The target is an RNHCP domain-containing protein from Chloroflexota.

Target sequence: MDFLRRLFGGAPAGGSADGAIHLYVRCSRCGSPVHVRVDPRNDLVPEYGDDDIAAEYVLHKEIMDSKCFRIMRAELRYDRARRETSRSLEGGEFITREEFDQLRSA

Starting nanobody, numbered sequentially along its chain: QVQLQESGGGLVQAGGSLRLSCAASGFTFSIFAMGWYRQAPGKEREFVAAISSSGSTDYADSVKGRFTISRDNAKNTVYLQMNSLKPEDTAVYYCAASNVTPDGNSLYWGQGTQVTVSS

Structure prediction before any mutation:
């Protein structure tokens, strides 16, 4: 499986809906889990140097906590092959989908 | 197409009152949580007040007792009544709308309305 196709909207077996980036986060203030779906075609912003040097892509996403209504701020960076190279979250922490499901059902 | 339009901002003296409105269209208003956020020059956008689809409210500590959020689902409008205004309340105020869907949470912003509180 092409990891980059899964990350940036490539369509592995199963359909076009898997082309999205899914973020699962937990608010550091109240612990509430939040799921956000990002369309990389609309939300990734290319960054270029002064010449024709290889592009980097940046995602800035504001995520509102559904319980306490505070804003978390995510920044994710991707290389030219659209592989994730870094992620950070202000106001919370990234969690797995499995952790998200456990927290929501608890 | 989600649209949020704020109104009611302006210049007011300290101790005064303003009522902000946010008219919403392009979604089923009654199932969305609505909120107000503000941003002063050189500062991050901060939470002010929110009201859930069921009418439960929450406020930032700095505005509790002075500001009241309410919603009128018949008019697709959320309000922020701001009393006892202080110069520290000077900011651009933004309406926000949020809903939880199976595909994740959504978050929409209005264009903002300026509130300026003079001493």
């Amino acid at each position: 499986m092409d990891f980059l196709r899964r990350l940036f909207g490539g369509a592995p077996a199963g359909g076009s809906a898997d082309g999205a980036i899914h973020l699962y986060v937990r608010c550091s203030r109240c612990g509430s889990p939040v799921h956000v779906r990002v369309d990389p075609r609309n939300d990734l912003v290319p960054e270029y140097g002064d010449d024709d040097i290889a592009a980097e892509y940046v995602l800035h996403k504001e995520i509102m906590d559904s319980k306490c209504f505070r804003i978390m701020r995510a920044e994710l960076r991707y290389d030219r092959a659209r592989r994730e190279t870094s992620r950070s979250l202000e106001g919370g922490e990234f969690i797995t989908r499995e952790e998200f499901d456990q927290l929501r059902s608890a | 197409q989600v649209q949020l339009q704020e109104s009611g901002g302006g210049l007011v003296q300290a101790g005064g009152s303003l009522r902000l409105s946010c008219a919403a269209s392009g979604f089923t208003f009654s199932i969305f949580a609505m909120g107000w956020y503000r941003q002063a020059p050189g500062k991050e956008r901060e939470f002010v007040a929110a009201i859930s689809s069921s009418g439960s409210t929450d406020y930032a500590d700095s505005v509790k007792g002075r500001f009241t959020i309410s919603r009128d689902n018949a008019k697709n409008t959320v309000y922020l009544q701001m009393n006892s205004l202080k110069p520290e309340d000077t900011a651009v105020y933004y309406c926000a709308a949020s809903n939880v869907t199976p595909d994740g949470n959504s978050l929409y912003w209005g264009q903002g309305t300026q509130v300026t509180v003079s001493s």

All structures and binding changes here reflect a computer model's assessment of each variant's interface, not a measurement.

Does D103F/L107F, a pair of swaps in the binder's CDR3 loop, improve complementarity with the target? No, predicted binding worsens. An acidic side chain and a leucine both give way to aromatic rings, adding hydrophobic surface. Neither the starting design nor this variant can be placed reliably on the target, so contacts cannot explain the loss. The starting design remains the parent sequence, the one on which the next round builds.

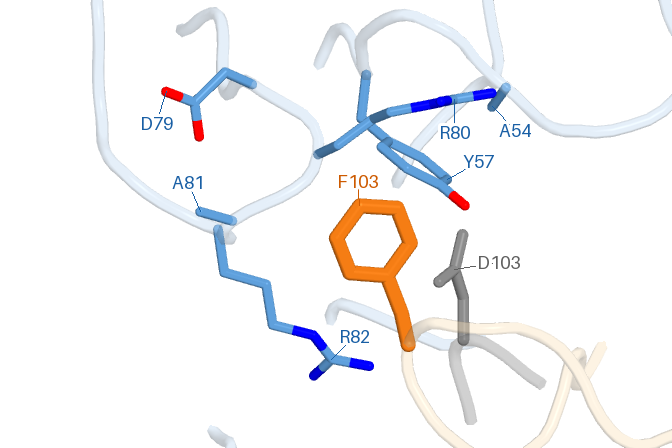
D103F, with the old binder laid onto the new pose, showing the old side chain in gray, the new one in orange and target residues including Y57, D79 and R80 in blue. In every panel, a dashed line is a polar contact in that particular model; only those that persist from model to model count as bonds in the text.

Would trading the parent sequence for the S98R/P102V variant improve our hit? No, it is a predicted setback. In CDR3, a small serine becomes a long, positively charged arginine, and valine removes proline's restraint on the backbone. The binder's position stays uncertain, and we keep neither swap.

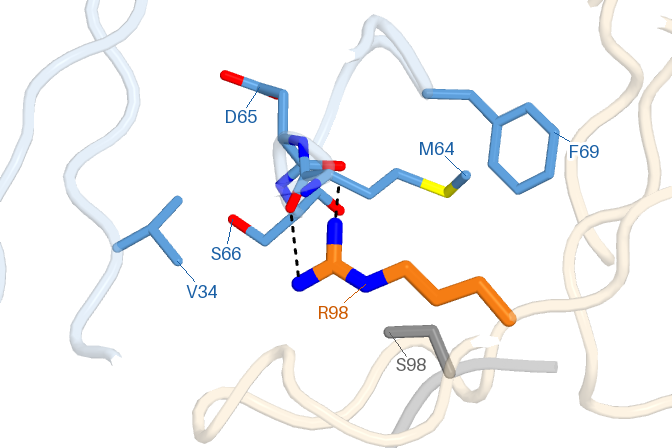
S98R, shown with target residues including M64, D65 and S66.

How does G104Y/L107N alter the interaction between binder and target? The modelled interaction is diminished. CDR3 exchanges a flexible glycine for a bulky tyrosine and a hydrophobic leucine for a polar asparagine. Either could disturb the loop, but there is no dependable structure to check that against. The parent sequence stands.

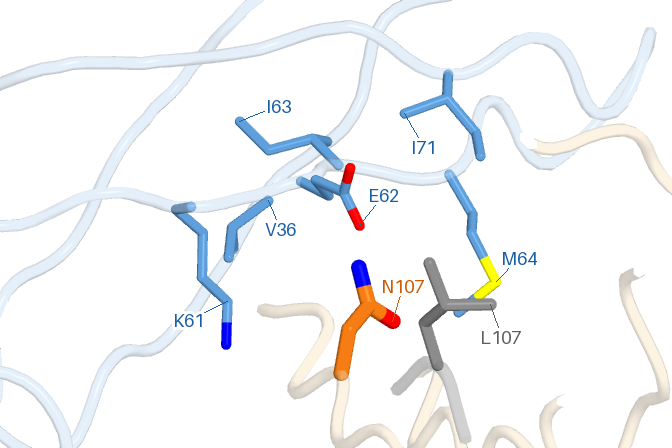
L107N, shown with target residues including E62, M64 and I71.

Might S98V/L107K make this a weaker binder? Yes, it is predicted to be weaker. This round removes a hydroxyl at one end of CDR3 and introduces a positive charge near the other. With no trustworthy placement before or after, the cause remains open, and both swaps are dropped.

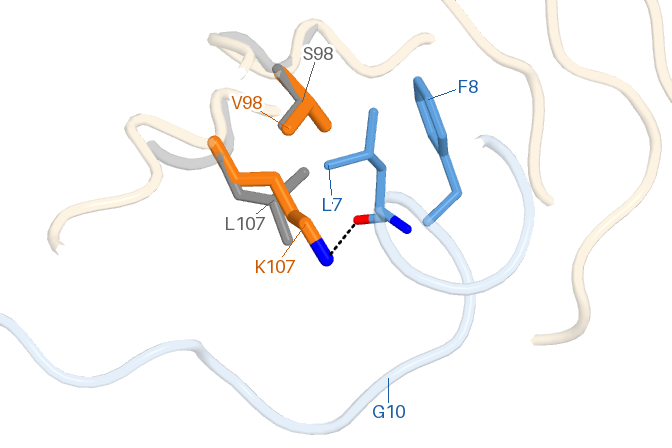
S98V/L107K, with the old binder laid onto the new pose and target residues L7, F8 and G10 drawn.

Does N105S/L107F give a better fit to the target? No, computed binding declines. One polar CDR3 side chain shrinks while the leucine grows into a ring, and the contacts are still unresolved. We leave the parent sequence alone, noting that every replacement of binder L107 so far has come in a losing pair.

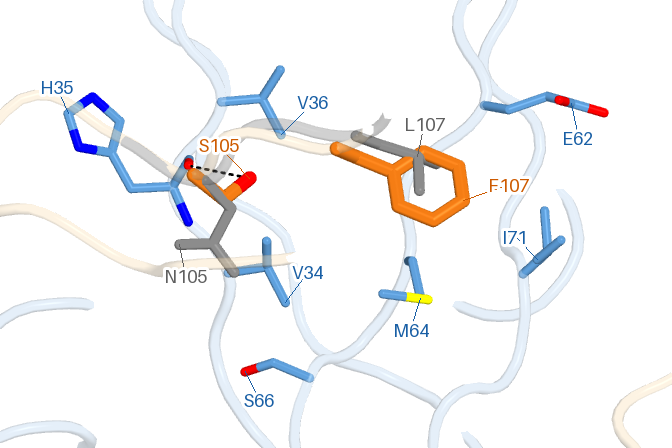
N105S/L107F, shown with target residues including H35, E62 and M64.

Would moving to D58W/P102S improve our hit? No, the prediction is a lateral change. Where the parent sequence offers no reliable contacts, the new CDR2 tryptophan rests against target F69, and the CDR3 serine grazes target H35. An aromatic ring is a reasonable partner for phenylalanine, yet a plausible contact need not yield a better design. Neither swap is carried forward.

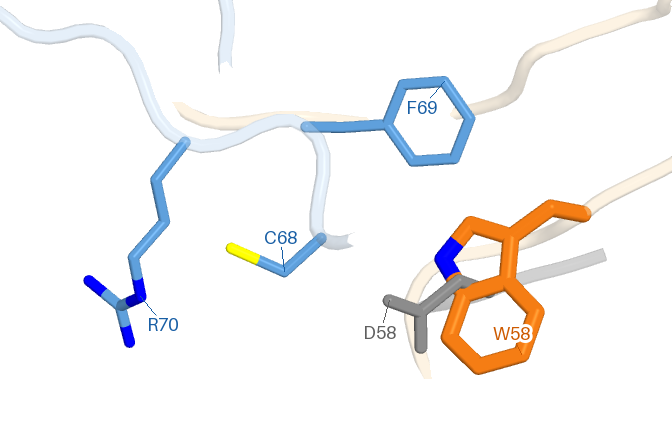
D58W, shown with target residues C68, F69 and R70.

What does D58K/D103L do to the interaction? It leaves the predicted interaction about the same. The binder loses two negative charges, one reversed in CDR2 and one replaced by a hydrophobic side chain in CDR3. This sizeable shift in charge produces no settled binding arrangement, and the parent sequence stays.

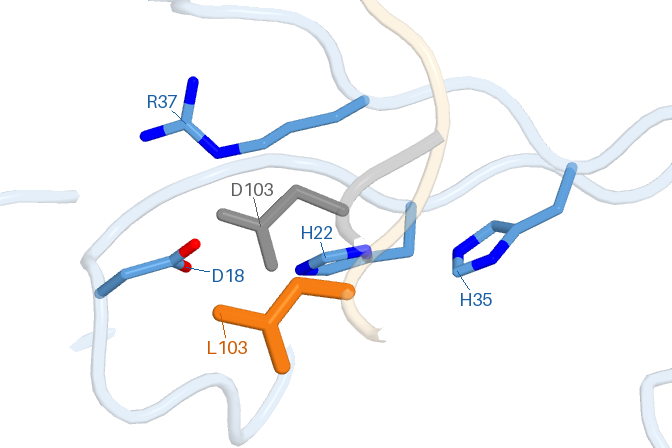
D103L, shown with target residues D18, H22, H35 and R37.

Could A33F/D58S weaken the binder? No, predicted binding is in fact stronger. The previously unplaced binder now has a defined position, with F33 in CDR1 and S58 in CDR2 both lying against target F69. Phenylalanine offers that ring a broad nonpolar face, while serine may be an easier neighbor for it than a charged aspartate. The swaps arrive together, so we cannot divide the credit. Both enter the new parent sequence.

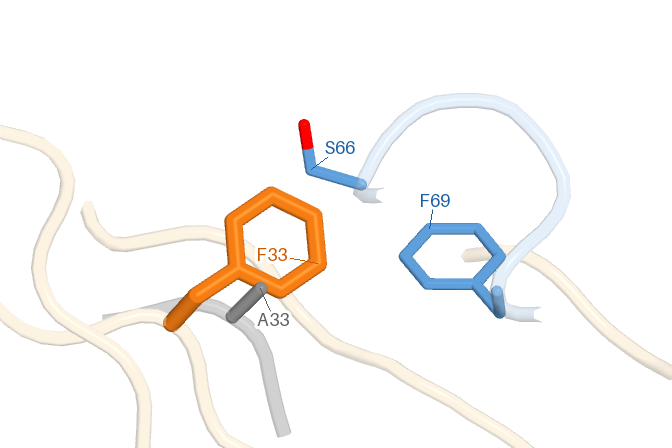
A33F, shown with target residues S66 and F69.

Does S58T/S98R improve complementarity at this interface? No, modelled binding worsens. In the parent sequence, binder S58 touches target F69 and binder S98 touches target M64. With both enlarged, the binder no longer has a reliable placement. Arginine may be too long and too charged for the space beside the methionine, though threonine's extra methyl could also contribute. We keep both serines.

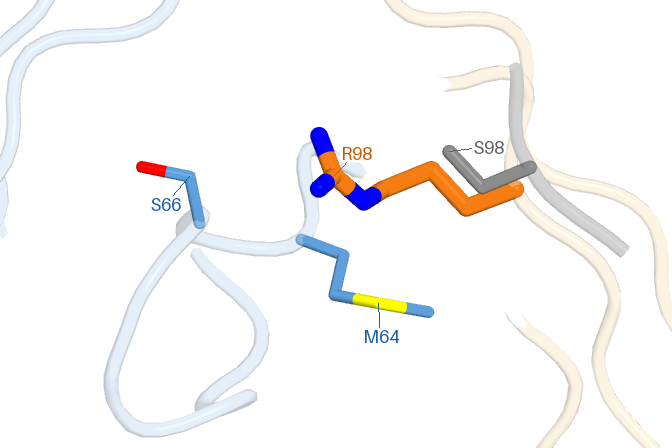
S98R, shown with target residues M64 and S66.

Would P102Y/G104T be a better hit than the parent sequence? No, the model predicts a setback. Before the swaps, binder P102 only brushes target H35, and the backbone of binder G104 hydrogen-bonds to the same histidine. Afterward, the arrangement is uncertain. Proline restricts a backbone and glycine permits unusual turns, so replacing both may reshape the CDR3 segment that presents this bond. The variant is set aside.

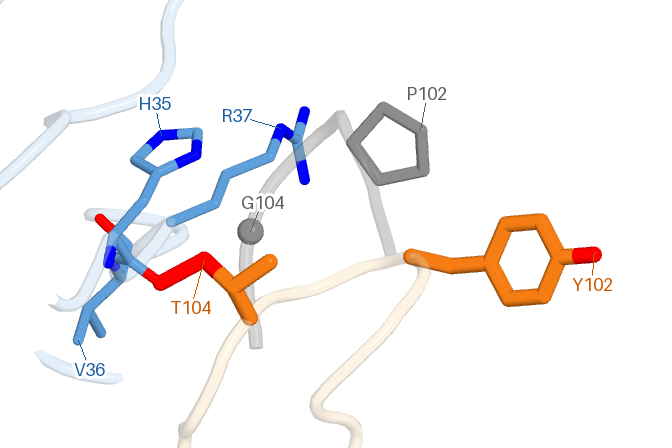
P102Y/G104T, shown with target residues H35, V36 and R37.

How does F33A/N105E change the interaction? The computed interaction is essentially unaltered. Binder F33 leans on target F69, whereas alanine finds no lasting contact. Meanwhile, glutamate at binder position 105 keeps asparagine's backbone-to-backbone hydrogen bond with target H35, adds packing against target V34 and M64, and hydrogen-bonds to the M64 backbone. A gain in CDR3 may therefore be offsetting a loss in CDR1. The parent sequence is retained.

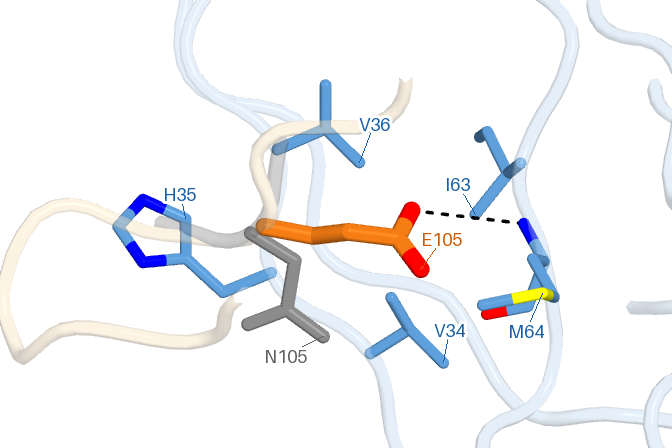
N105E, shown with target residues including V34, H35 and M64.

Is the binder weaker with A50Y/S98M? Yes, it is expected to be weaker. Two small binder residues, A50 in CDR2 and S98 in CDR3, already reach target F69 and M64, respectively. Tyrosine and methionine might seem good chemical matches for those partners, but the variant cannot be positioned with confidence. Lack of room at one or both sites is a plausible reason, and we discard the pair.

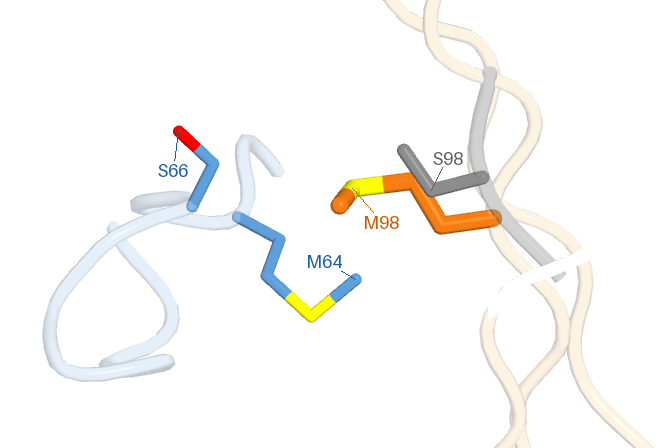
S98M, shown with target residues M64 and S66.

Does S98V/N105D make the two surfaces fit better? No, predicted binding is about unchanged. Valine touches target M64 as serine does, and aspartate preserves the backbone hydrogen bond with target H35 without making glutamate's extra contacts. Elsewhere, binder D103 gains a salt bridge with target R37 but also sits near the like charge of target D18, and binder L107 loses contact with target M64. These effects may roughly cancel, and the parent sequence stays as it is.

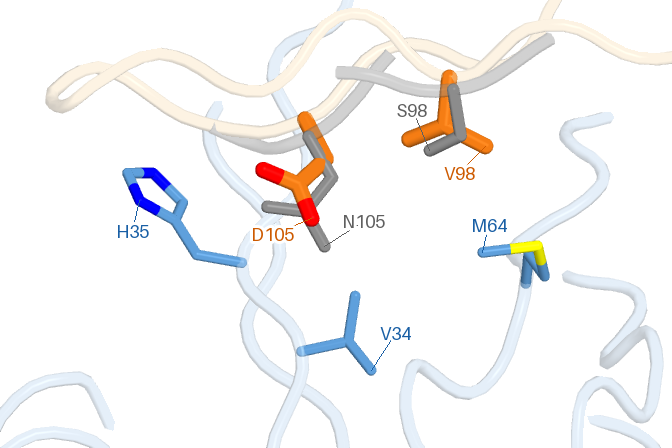
S98V/N105D, shown with target residues V34, H35 and M64.

Would adopting S98V/L107F improve our hit? No, it is a large predicted setback. Binder S98 and L107 both sit against target M64 in the parent sequence, while the variant has no dependable placement. Since valine is tolerated alongside N105D, suspicion falls on the rigid ring at position 107, or on crowding when both side chains grow around the same methionine. Neither swap is kept.

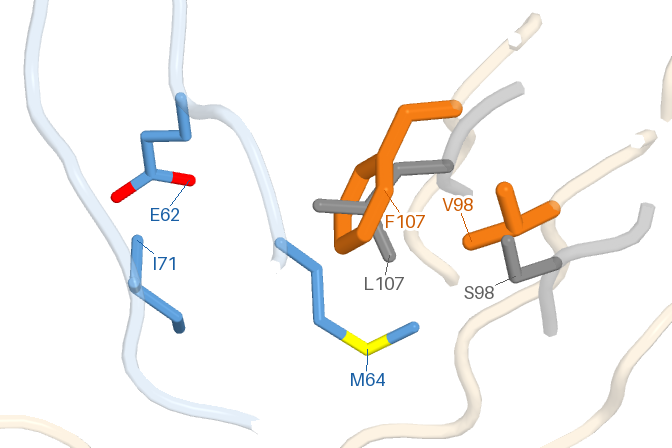
S98V/L107F, shown with target residues E62, M64 and I71.

What effect does S58D/N105Q have on the interaction? The predicted interaction is enhanced. Aspartate returns to binder position 58 and, like serine, contacts target F69. Glutamine keeps the backbone hydrogen bond with target H35, adds packing on target V34 and M64, and hydrogen-bonds to the M64 backbone. Binder D103 also comes to rest against target R37.

Glutamine and glutamate are one methylene longer than asparagine and aspartate, and only the longer pair make the added contacts. That suggests reach matters at position 105, although this round does not isolate it. The variant becomes the parent sequence.

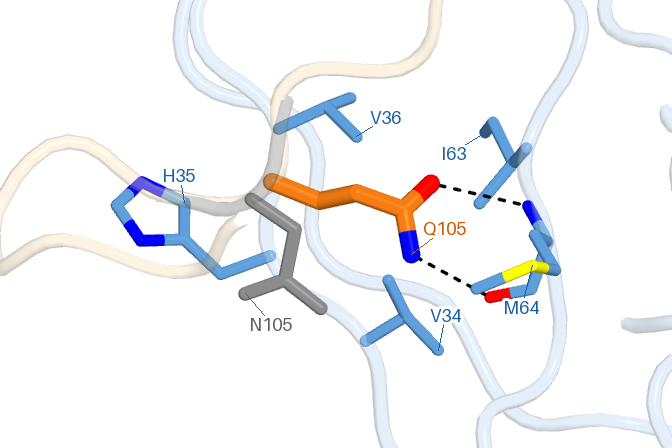
N105Q, shown with target residues including V34, H35 and M64.

Might S52M/D58S leave us with a weaker binder? Not weaker; it is predicted to be stronger. In CDR2, S52 has no consistent partner, whereas methionine reaches target F69. Binder position 58 goes from packing against that ring as aspartate to skimming it as serine, and binder S98 picks up contact with target M64 again. A flexible, nonpolar methionine plausibly helps enclose the ring, though removing the nearby charge may help too. Both swaps are kept.

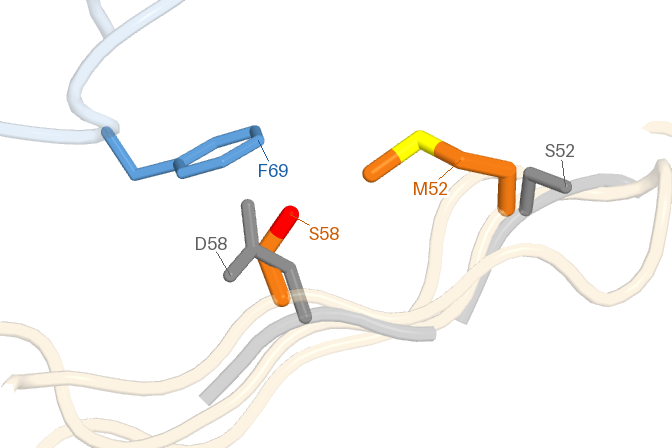
S52M/D58S, shown with target residue F69.

The best design overall carries A33F/S52M/D58S/N105Q relative to the start: QVQLQESGGGLVQAGGSLRLSCAASGFTFSIFFMGWYRQAPGKEREFVAAIMSSGSTSYADSVKGRFTISRDNAKNTVYLQMNSLKPEDTAVYYCAASNVTPDGQSLYWGQGTQVTVSS

Its predicted binding is far better than the starting design's, although confidence in the modelled interface is only moderate.

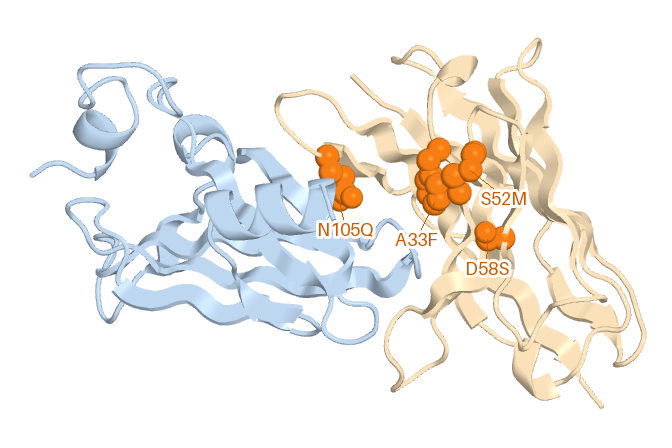
The whole final complex, with the target in pale blue, the binder in pale orange and the side chains that differ from the start as orange spheres.

So what does this target want from a binder? The predictions favor a largely nonpolar enclosure for target F69, built from aromatic F33, small A50 and flexible M52 together with the binder's framework residues Y37 and F47. Binder Y37 also hydrogen-bonds to the F69 backbone and contacts target I71. Binder W109 meets that same isoleucine and hydrogen-bonds to target E62.

They also favor close packing around target M64 by binder F33, S98, Q105 and L107. Position 98 appears to suit a small side chain, position 107 a leucine, and position 105 a polar side chain long enough to reach the target's M64 backbone while its own backbone pairs with target H35. Nearby, binder D103 lies against target R37.

The predictions disfavor variants that put large side chains at binder positions 50 or 98, replace L107, or replace P102 and G104 together, though each caution comes from paired swaps. Binder E44 and R45 also remain near like charges, target E90 and R73, at a cost no round tests. Overall, the favored designs add reach where a side chain falls short of the target and stay small at positions 50 and 98, where contact is already made.